# A minibinder against a Devosia ACT domain

The starting design is a 73-residue minibinder with four strands and a helix, modelled against an ACT domain-containing protein from an unclassified Devosia. All structures and outcomes here are model-based predictions, and none has been tested experimentally.

Target: MPADVVVSNNLSEKFTVIEVSGLDRTGLLHSLTREISDLNLTIGSAHIGTYGEKAVDVFYVTDLTGQKIASKPRQRKIHAALLDVFNPKPVEERAKAVNS

Starting design: NPNYKETLIIFMLYEEDGKKKSARGFQRDKNGKYYFLELIFEDGELTLLSKTEVSKEEYEKRLKEAEEYMKNR

This is the structural model for those sequences.
Amino acid sequence: MPADVVVSNNLSEKFTVIEVSGLDRTGLLHSLTREISDLNLTIGSAHIGTYGEKAVDVFYVTDLTGQKIASKPRQRKIHAALLDVFNPKPVEERAKAVNS
Amino acid sequence: NPNYKETLIIFMLYEEDGKKKSARGFQRDKNGKYYFLELIFEDGELTLLSKTEVSKEEYEKRLKEAEEYMKNR
Repeated sequence: MPADVVVSNNLSEKFTVIEVSGLDRTGLLHSLTREISDLNLTIGSAHIGTYGEKAVDVFYVTDLTGQKIASKPRQRKIHAALLDVFNPKPVEERAKAVNS
Repeated sequence: NPNYKETLIIFMLYEEDGKKKSARGFQRDKNGKYYFLELIFEDGELTLLSKTEVSKEEYEKRLKEAEEYMKNR
């Protein structure tokens, strides 16, 4: 199942909306929230869904000043970083999964 | 199981110092049960503090209130 990341500024008045989908796994949510934090994004809310083997997670974010992410280069960096979370990972990284 | 999907909706609540973030979660599990969650978000990690089963009616009421709060933030 291919992973996909969609970054949109047209779905919320106050937030940049990031939809992430792909094959679910233990620790996926933890890996995503850690990466979002490392990208200096503030999460306002998140919708986390699991449909069989597929995860579909939607994050409502701003930058650290509370603003939408308008920069296209920054949007591309966010897209690449979150897509990379679905790349094959060492066993050690999977053992760090968050309990949620 | 006809209710195969499960969902979790999280709203972040920031501490005054900005370093630790509490979060409230609204979960429907794969068995169709509803929960309120209390979580800590710290250094990119979510930690579950408590999980309380609630009625569907309480879940929907509190979720609507939380969504309204986030729109007016």

Residues belong to the binder unless marked as the target's. Strand 1 pairs with a target strand through backbone hydrogen bonds from Glu6, Leu8, Ile10 and Met12 to target Thr50, Ile48, Ala46 and Gly44, respectively. Phe41, Gly44 and Glu45 meet a target helix, where Glu45 forms a salt bridge with target Arg34. The binder's C-terminal end reaches target Lys14.

Each step mutates the running best, initially the starting design, and is compared with it. Mutations carry forward only when the variant outperforms it in silico.

## The paired strand

Problem: Step 1 changes Lys5 to Glu, Glu6 to Asp and Ile10 to Thr in strand 1, and Phe41 to Val in strand 3. What happens?

Solution: Predicted binding is much weaker. Lys5 had rested on target Tyr51, Phe41 on target Thr33, and the other two paired with the target strand. The variant has no reliable pose. Losing hydrophobic bulk may matter, but no single mutation can be blamed.

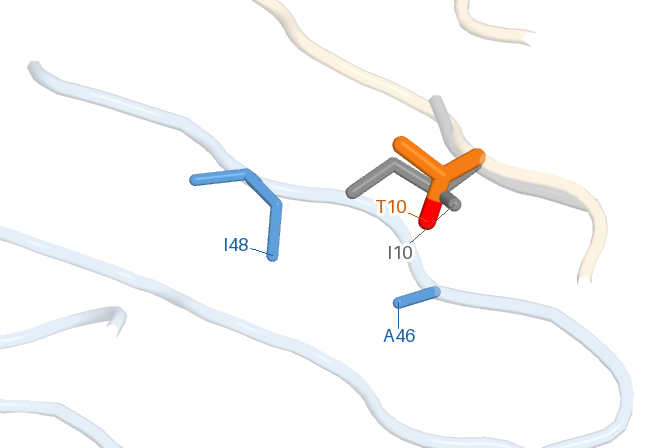
Ile10 to Thr, laid onto the earlier pose near target Ala46 and Ile48, with the old side chain gray, the new one orange and target residues blue. The close-ups each come from a single predicted structure, whose polar contacts are dashed; the text goes by what most predictions agree on, which may be fewer bonds.

Problem: Step 2 combines Glu6 to His and Tyr14 to Phe in strand 1 with Leu48 to Tyr in strand 4. How does it fare?

Solution: It is expected to hurt greatly. Glu6 had paired with target Thr50 and Tyr14 had lain against target Thr42, while Leu48 had no lasting contact. The model cannot place this variant with confidence, so the cause remains open.

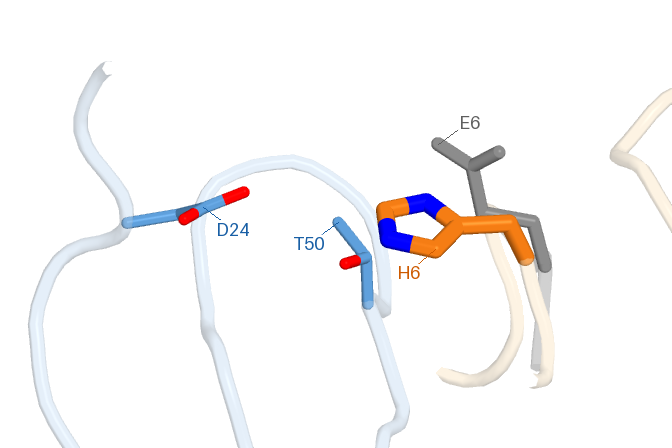
Glu6 to His, laid onto the earlier pose near target Asp24 and Thr50.

Problem: Step 3 changes Met12 to Phe in strand 1. What is the effect?

Solution: Predicted affinity increases sharply, and Phe12 enters the running best. Like methionine, it bonds to the backbone of target Gly44 and covers that residue and target Ile43, but it also reaches target Ser45. Phe41 now touches target Ile43 too. A broad, rigid ring probably suits the space left open by a glycine, which has no side chain.

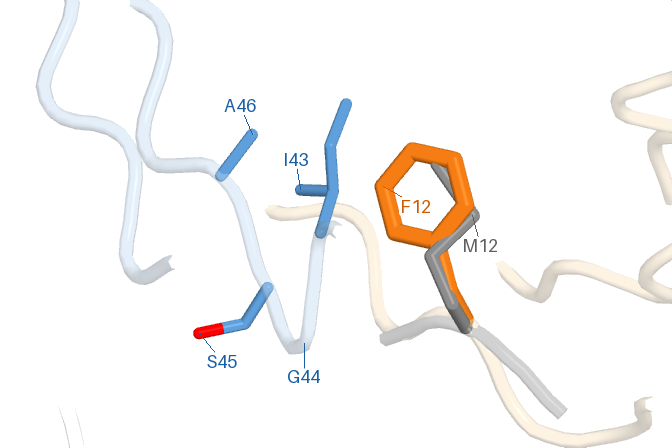
Met12 to Phe beside target Ile43, Gly44, Ser45 and Ala46.

Problem: Step 4 changes its neighbour, Phe11 to Glu. What follows?

Solution: Predicted affinity decreases sharply. The ring had lain against target Ser45, whereas glutamate only grazes target Gly44. The likely cost is exchanging a broad packing surface for a charged group that prefers water.

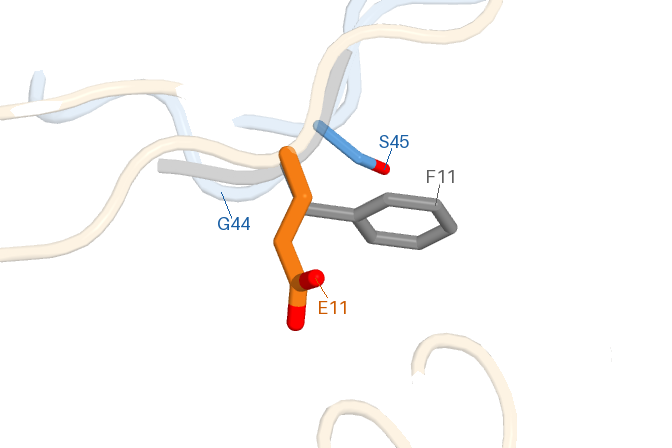
Phe11 to Glu near target Gly44 and Ser45.

Problem: Step 5 changes Leu13 to Phe, also in strand 1. How does it compare?

Solution: Predicted binding is about the same, so Leu13 stays. Leucine had no stable contact, but the pose shifts and Phe13 takes up the site on target Ile43, Gly44 and Ser45. Thr7 now pairs with target Thr50 and Ile9 with target Ile48, displacing Leu8. The strand seems to slide by one residue, trading old contacts for similar ones.

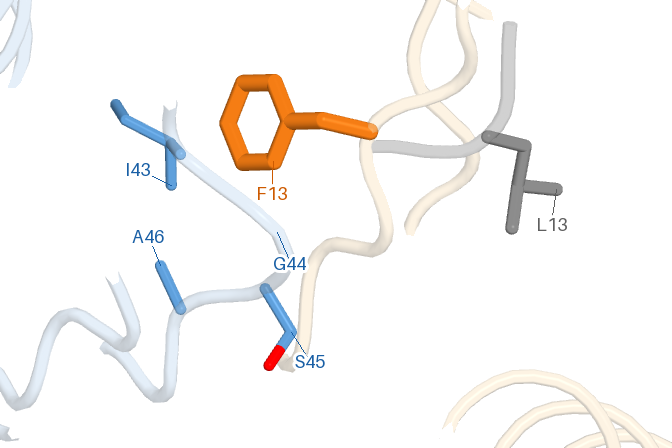
Leu13 to Phe near target Ile43, Gly44, Ser45 and Ala46, with the old binder laid onto the new pose.

## The target helix and the strand beside it

Problem: Step 6 makes Lys21 to Tyr in strand 2, Gly44 to His in a loop and Glu45 to Met in strand 4. What is predicted?

Solution: The set is predicted to diminish binding severely. His44 and Met45 both reach target His30, but the backbone bond and salt bridge to target Arg34 disappear. Phe12 also stops packing on target Gly44, and Phe41 leaves target Ile43. Position 21 is out of steady contact either way. The new packing probably cannot repay these losses.

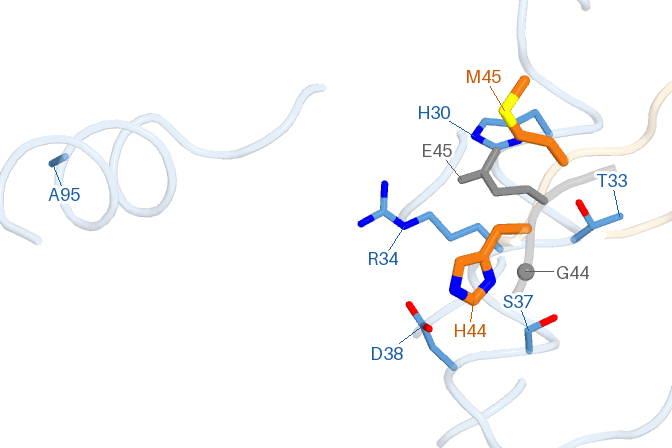
Gly44 to His and Glu45 to Met near target His30, Thr33, Arg34 and Ser37.

Problem: Step 7 joins Glu6 to Tyr and Leu8 to Phe in strand 1 with Glu45 to Lys. Does it help or hurt?

Solution: It is expected to hurt. Both rings keep their backbone pairing and add packing, Tyr6 on target Thr50 and Phe8 on target Leu29. Lys45, however, loses the salt bridge to target Arg34, whose charge it now shares. That may outweigh the gains, though the mutations are not separated.

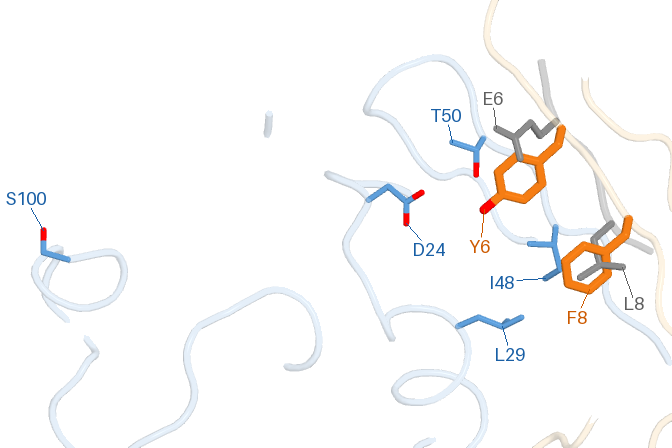
Leu8 to Phe and Glu6 to Tyr near target Leu29, Ile48 and Thr50.

Problem: Step 8 makes Leu8 to Phe, Ile10 to Leu and Phe12 to Leu, all in strand 1. What results?

Solution: The variant underperforms badly in silico. These positions had paired with target Ile48, Ala46 and Gly44, and no dependable pose remains. Removing the ring favored in step 3 is a plausible cause, but an unproven one.

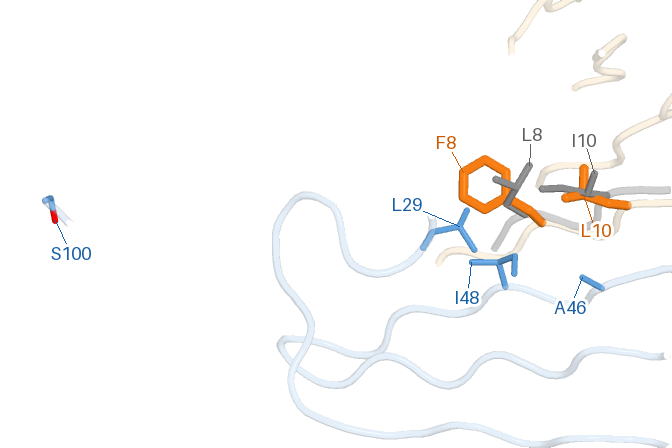
Leu8 to Phe and Ile10 to Leu near target Leu29, Ala46 and Ile48.

Problem: Step 9 brings Pro2 to Ala near the N-terminus, Ile9 to Val in strand 1 and Glu45 to Asp. What happens?

Solution: Predicted binding is far weaker. Pro2 had no persistent contact, Ile9 leaned on target His47, and Glu45 bridged to target Arg34. The variant's placement is uncertain, so contacts cannot explain why such modest changes cost so much.

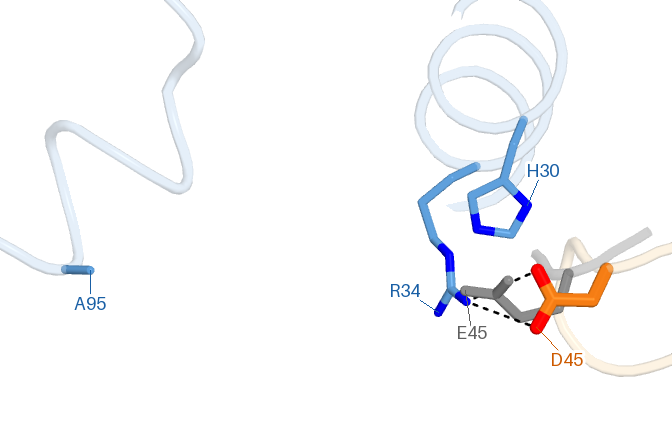
Glu45 to Asp near target His30 and Arg34.

## The rim of the interface

Problem: Step 10 changes Lys5 to Ala in strand 1, Met70 to Phe in the helix and the terminal Arg73 to Gln. How does it fare?

Solution: Predicted affinity increases, and all three mutations join the running best. Ala5 still meets target Tyr51, Gln73 keeps the backbone bond to target Lys14, and Phe70 only brushes target Gly44, where methionine had packed. These contacts do not explain the gain. Removing a positive charge near target Lys14 may contribute.

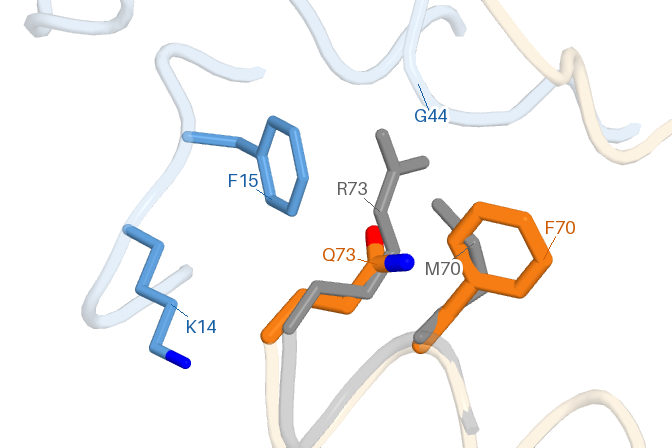
Met70 to Phe and Arg73 to Gln near target Lys14, Phe15 and Gly44.

Problem: Step 11 changes Thr52 to Lys in strand 4. What is the effect?

Solution: Predicted affinity is essentially unchanged, and Thr52 stays. Neither residue holds a contact with the target, which probably explains the tolerance.

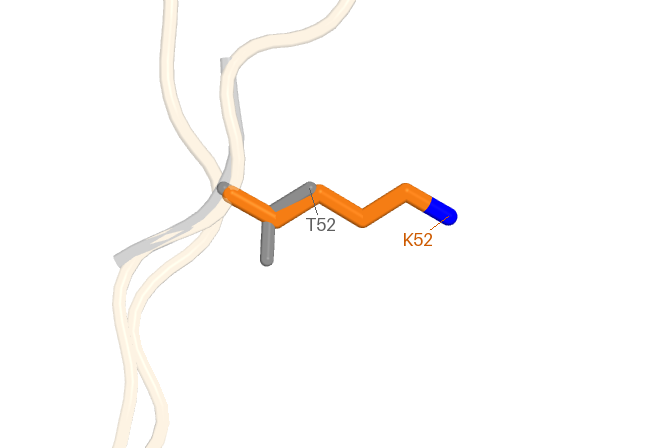
Thr52 to Lys, with no target residue close enough to draw.

Problem: Step 12 changes Ile40 to Lys in strand 3. How does it compare?

Solution: It is predicted to diminish binding. Neither residue engages the target steadily, yet the pose moves. Thr7 pairs with target Thr50, while Leu8 leaves target Ile48 and Ile9 leaves target His47. Isoleucine may support the binder's own sheet, which would make the effect indirect.

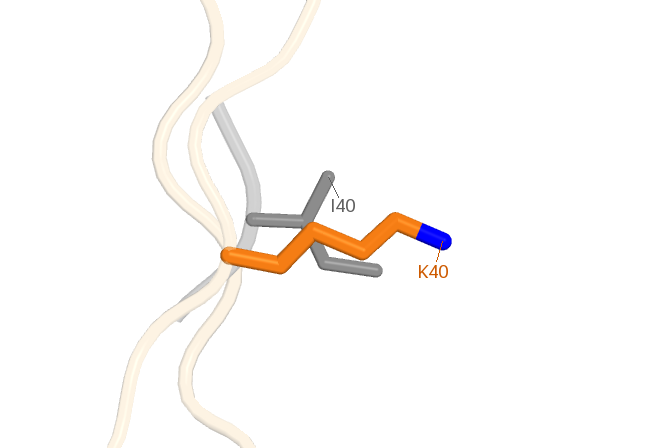
Ile40 to Lys, with no target residue close enough to draw.

## Strand 1 and the surrounding loops

Problem: Step 13 makes Ala5 to Ser, Ile9 to Val, Ile10 to Leu and Tyr14 to Thr along strand 1. What is predicted?

Solution: The variant outperforms the running best in silico and replaces it. Ser5 trades packing on target Tyr51 for backbone and side-chain hydrogen bonds to the backbone of target Thr50. Val9 and Leu10 keep their predecessors' contacts. Thr14 gives up target Thr42 and Ile43, but Lys20 now meets target Thr42. Phe12 and Phe41 lose some packing. Extended strand pairing may drive the gain, though no mutation is isolated. Val9 and Leu10 appeared in losing sets earlier, so a group's result need not apply to each member.

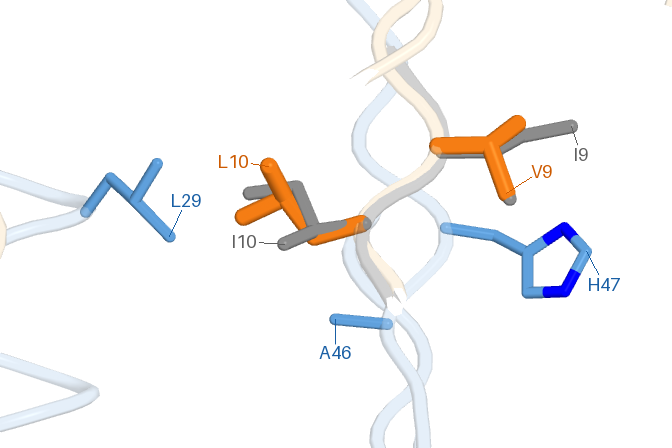
Ile10 to Leu and Ile9 to Val near target Leu29, Ala46 and His47.

Problem: Step 14 combines Tyr4 to Glu in the N-terminal loop with Glu6 to Lys, Val9 to Leu and Phe41 to Leu. What follows?

Solution: Predicted affinity decreases steeply. Tyr4 had spread across target Gly49, Thr50 and Tyr51, while Glu4 hardly reaches target Thr50. Lys6 and Leu9 preserve the old contacts, position 41 remains marginal, and Lys20 leaves target Thr42. The lost aromatic cover is one likely contributor.

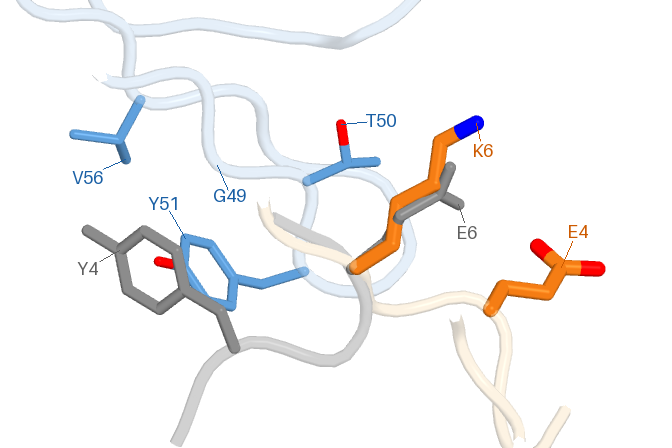
Glu6 to Lys and Tyr4 to Glu near target Gly49, Thr50, Tyr51 and Val56.

Problem: Step 15 makes Val9 to Leu alone. What happens?

Solution: Predicted binding is weaker. Valine had rested on target His47, but Leu9 pairs with target Ala46 as the strand slips. Thr7 takes target Ile48 from Leu8, and Glu6 loses target Thr50. Valine and isoleucine both branch at the beta carbon, which favors strands and may help hold the original alignment.

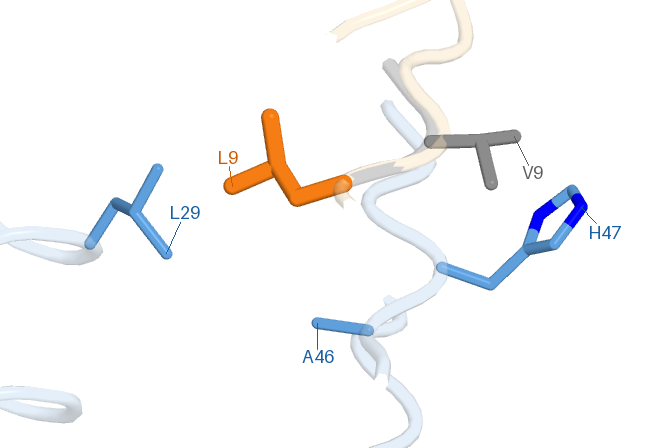
Val9 to Leu near target Leu29, Ala46 and His47.

Problem: Step 16 makes Lys20 to Leu in a loop, with Phe41 to Leu, Glu45 to Asp and Gln73 to Tyr. How does it fare?

Solution: It is expected to hurt considerably. Leu20 loses target Thr42, and Tyr73 loses the backbone bond to target Lys14. Leu41 remains marginal, and Asp45 keeps the salt bridge to target Arg34. Retaining that charge pair is not enough here, perhaps because the outer contacts also matter.

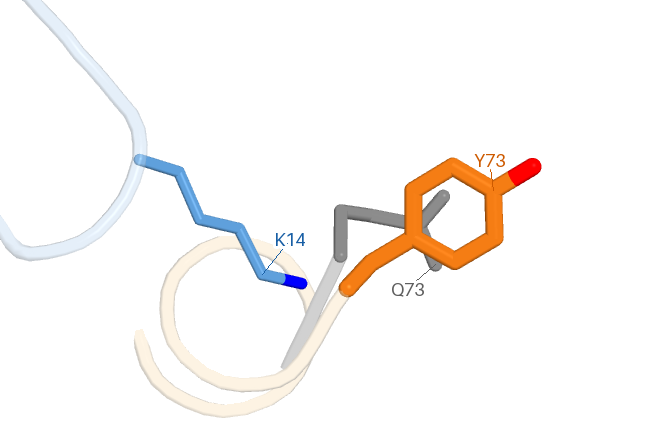
Gln73 to Tyr near target Lys14.

Problem: Step 17 combines Thr7 to Glu and Leu8 to His in strand 1, Gly44 to Leu in its loop and Leu46 to Gln in strand 4. What results?

Solution: Predicted binding is much weaker. Thr7 had skimmed target Ile48, Leu8 had packed on it, and Leu46 had packed on target Leu29. Gly44 had bonded to target Thr33 and Arg34. No trustworthy pose emerges. Polar replacements at hydrophobic contacts and a crowded turn are both plausible causes.

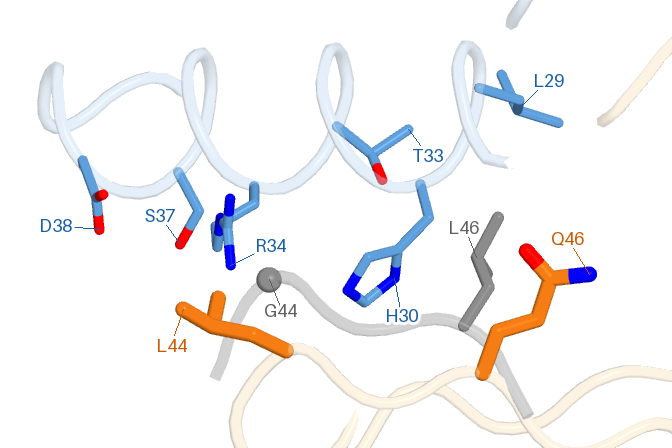
Gly44 to Leu and Leu46 to Gln near target Leu29, His30, Thr33 and Arg34.

## The whole interface

The overall best comes from step 13 and carries Lys5 to Ser, Ile9 to Val, Ile10 to Leu, Met12 to Phe, Tyr14 to Thr, Met70 to Phe and Arg73 to Gln. Its interface is modelled with confidence, and its predicted binding is far stronger than the starting design's.

Final design: NPNYSETLVLFFLTEEDGKKKSARGFQRDKNGKYYFLELIFEDGELTLLSKTEVSKEEYEKRLKEAEEYFKNQ

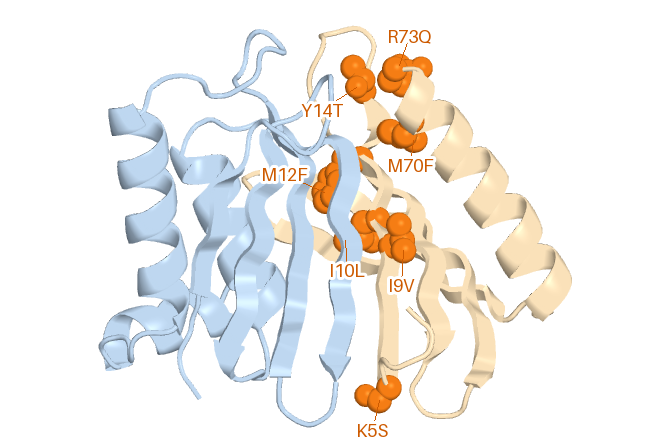
The final complex, with the target pale blue, the binder pale orange and side chains that differ from the start as orange spheres.

The predictions favor a binder strand paired along target Gly44 to Thr50. Single mutations give the clearest support for an aromatic ring at binder position 12 over target Ile43 and Gly44, another at 11 against target Ser45, and a beta-branched residue at 9 beside target His47.

Grouped mutations more tentatively favor Tyr4 near target Tyr51, a small hydrogen-bonding Ser5, and leucines at 8 and 46 against target Ile48 and Leu29. At the target helix, they favor keeping binder Gly44 and a Glu45 facing target Arg34. The predictions argue against glutamate at 11, leucine at 9 and lysine at 40, and less firmly against bulk at 44 or a positive charge at 45.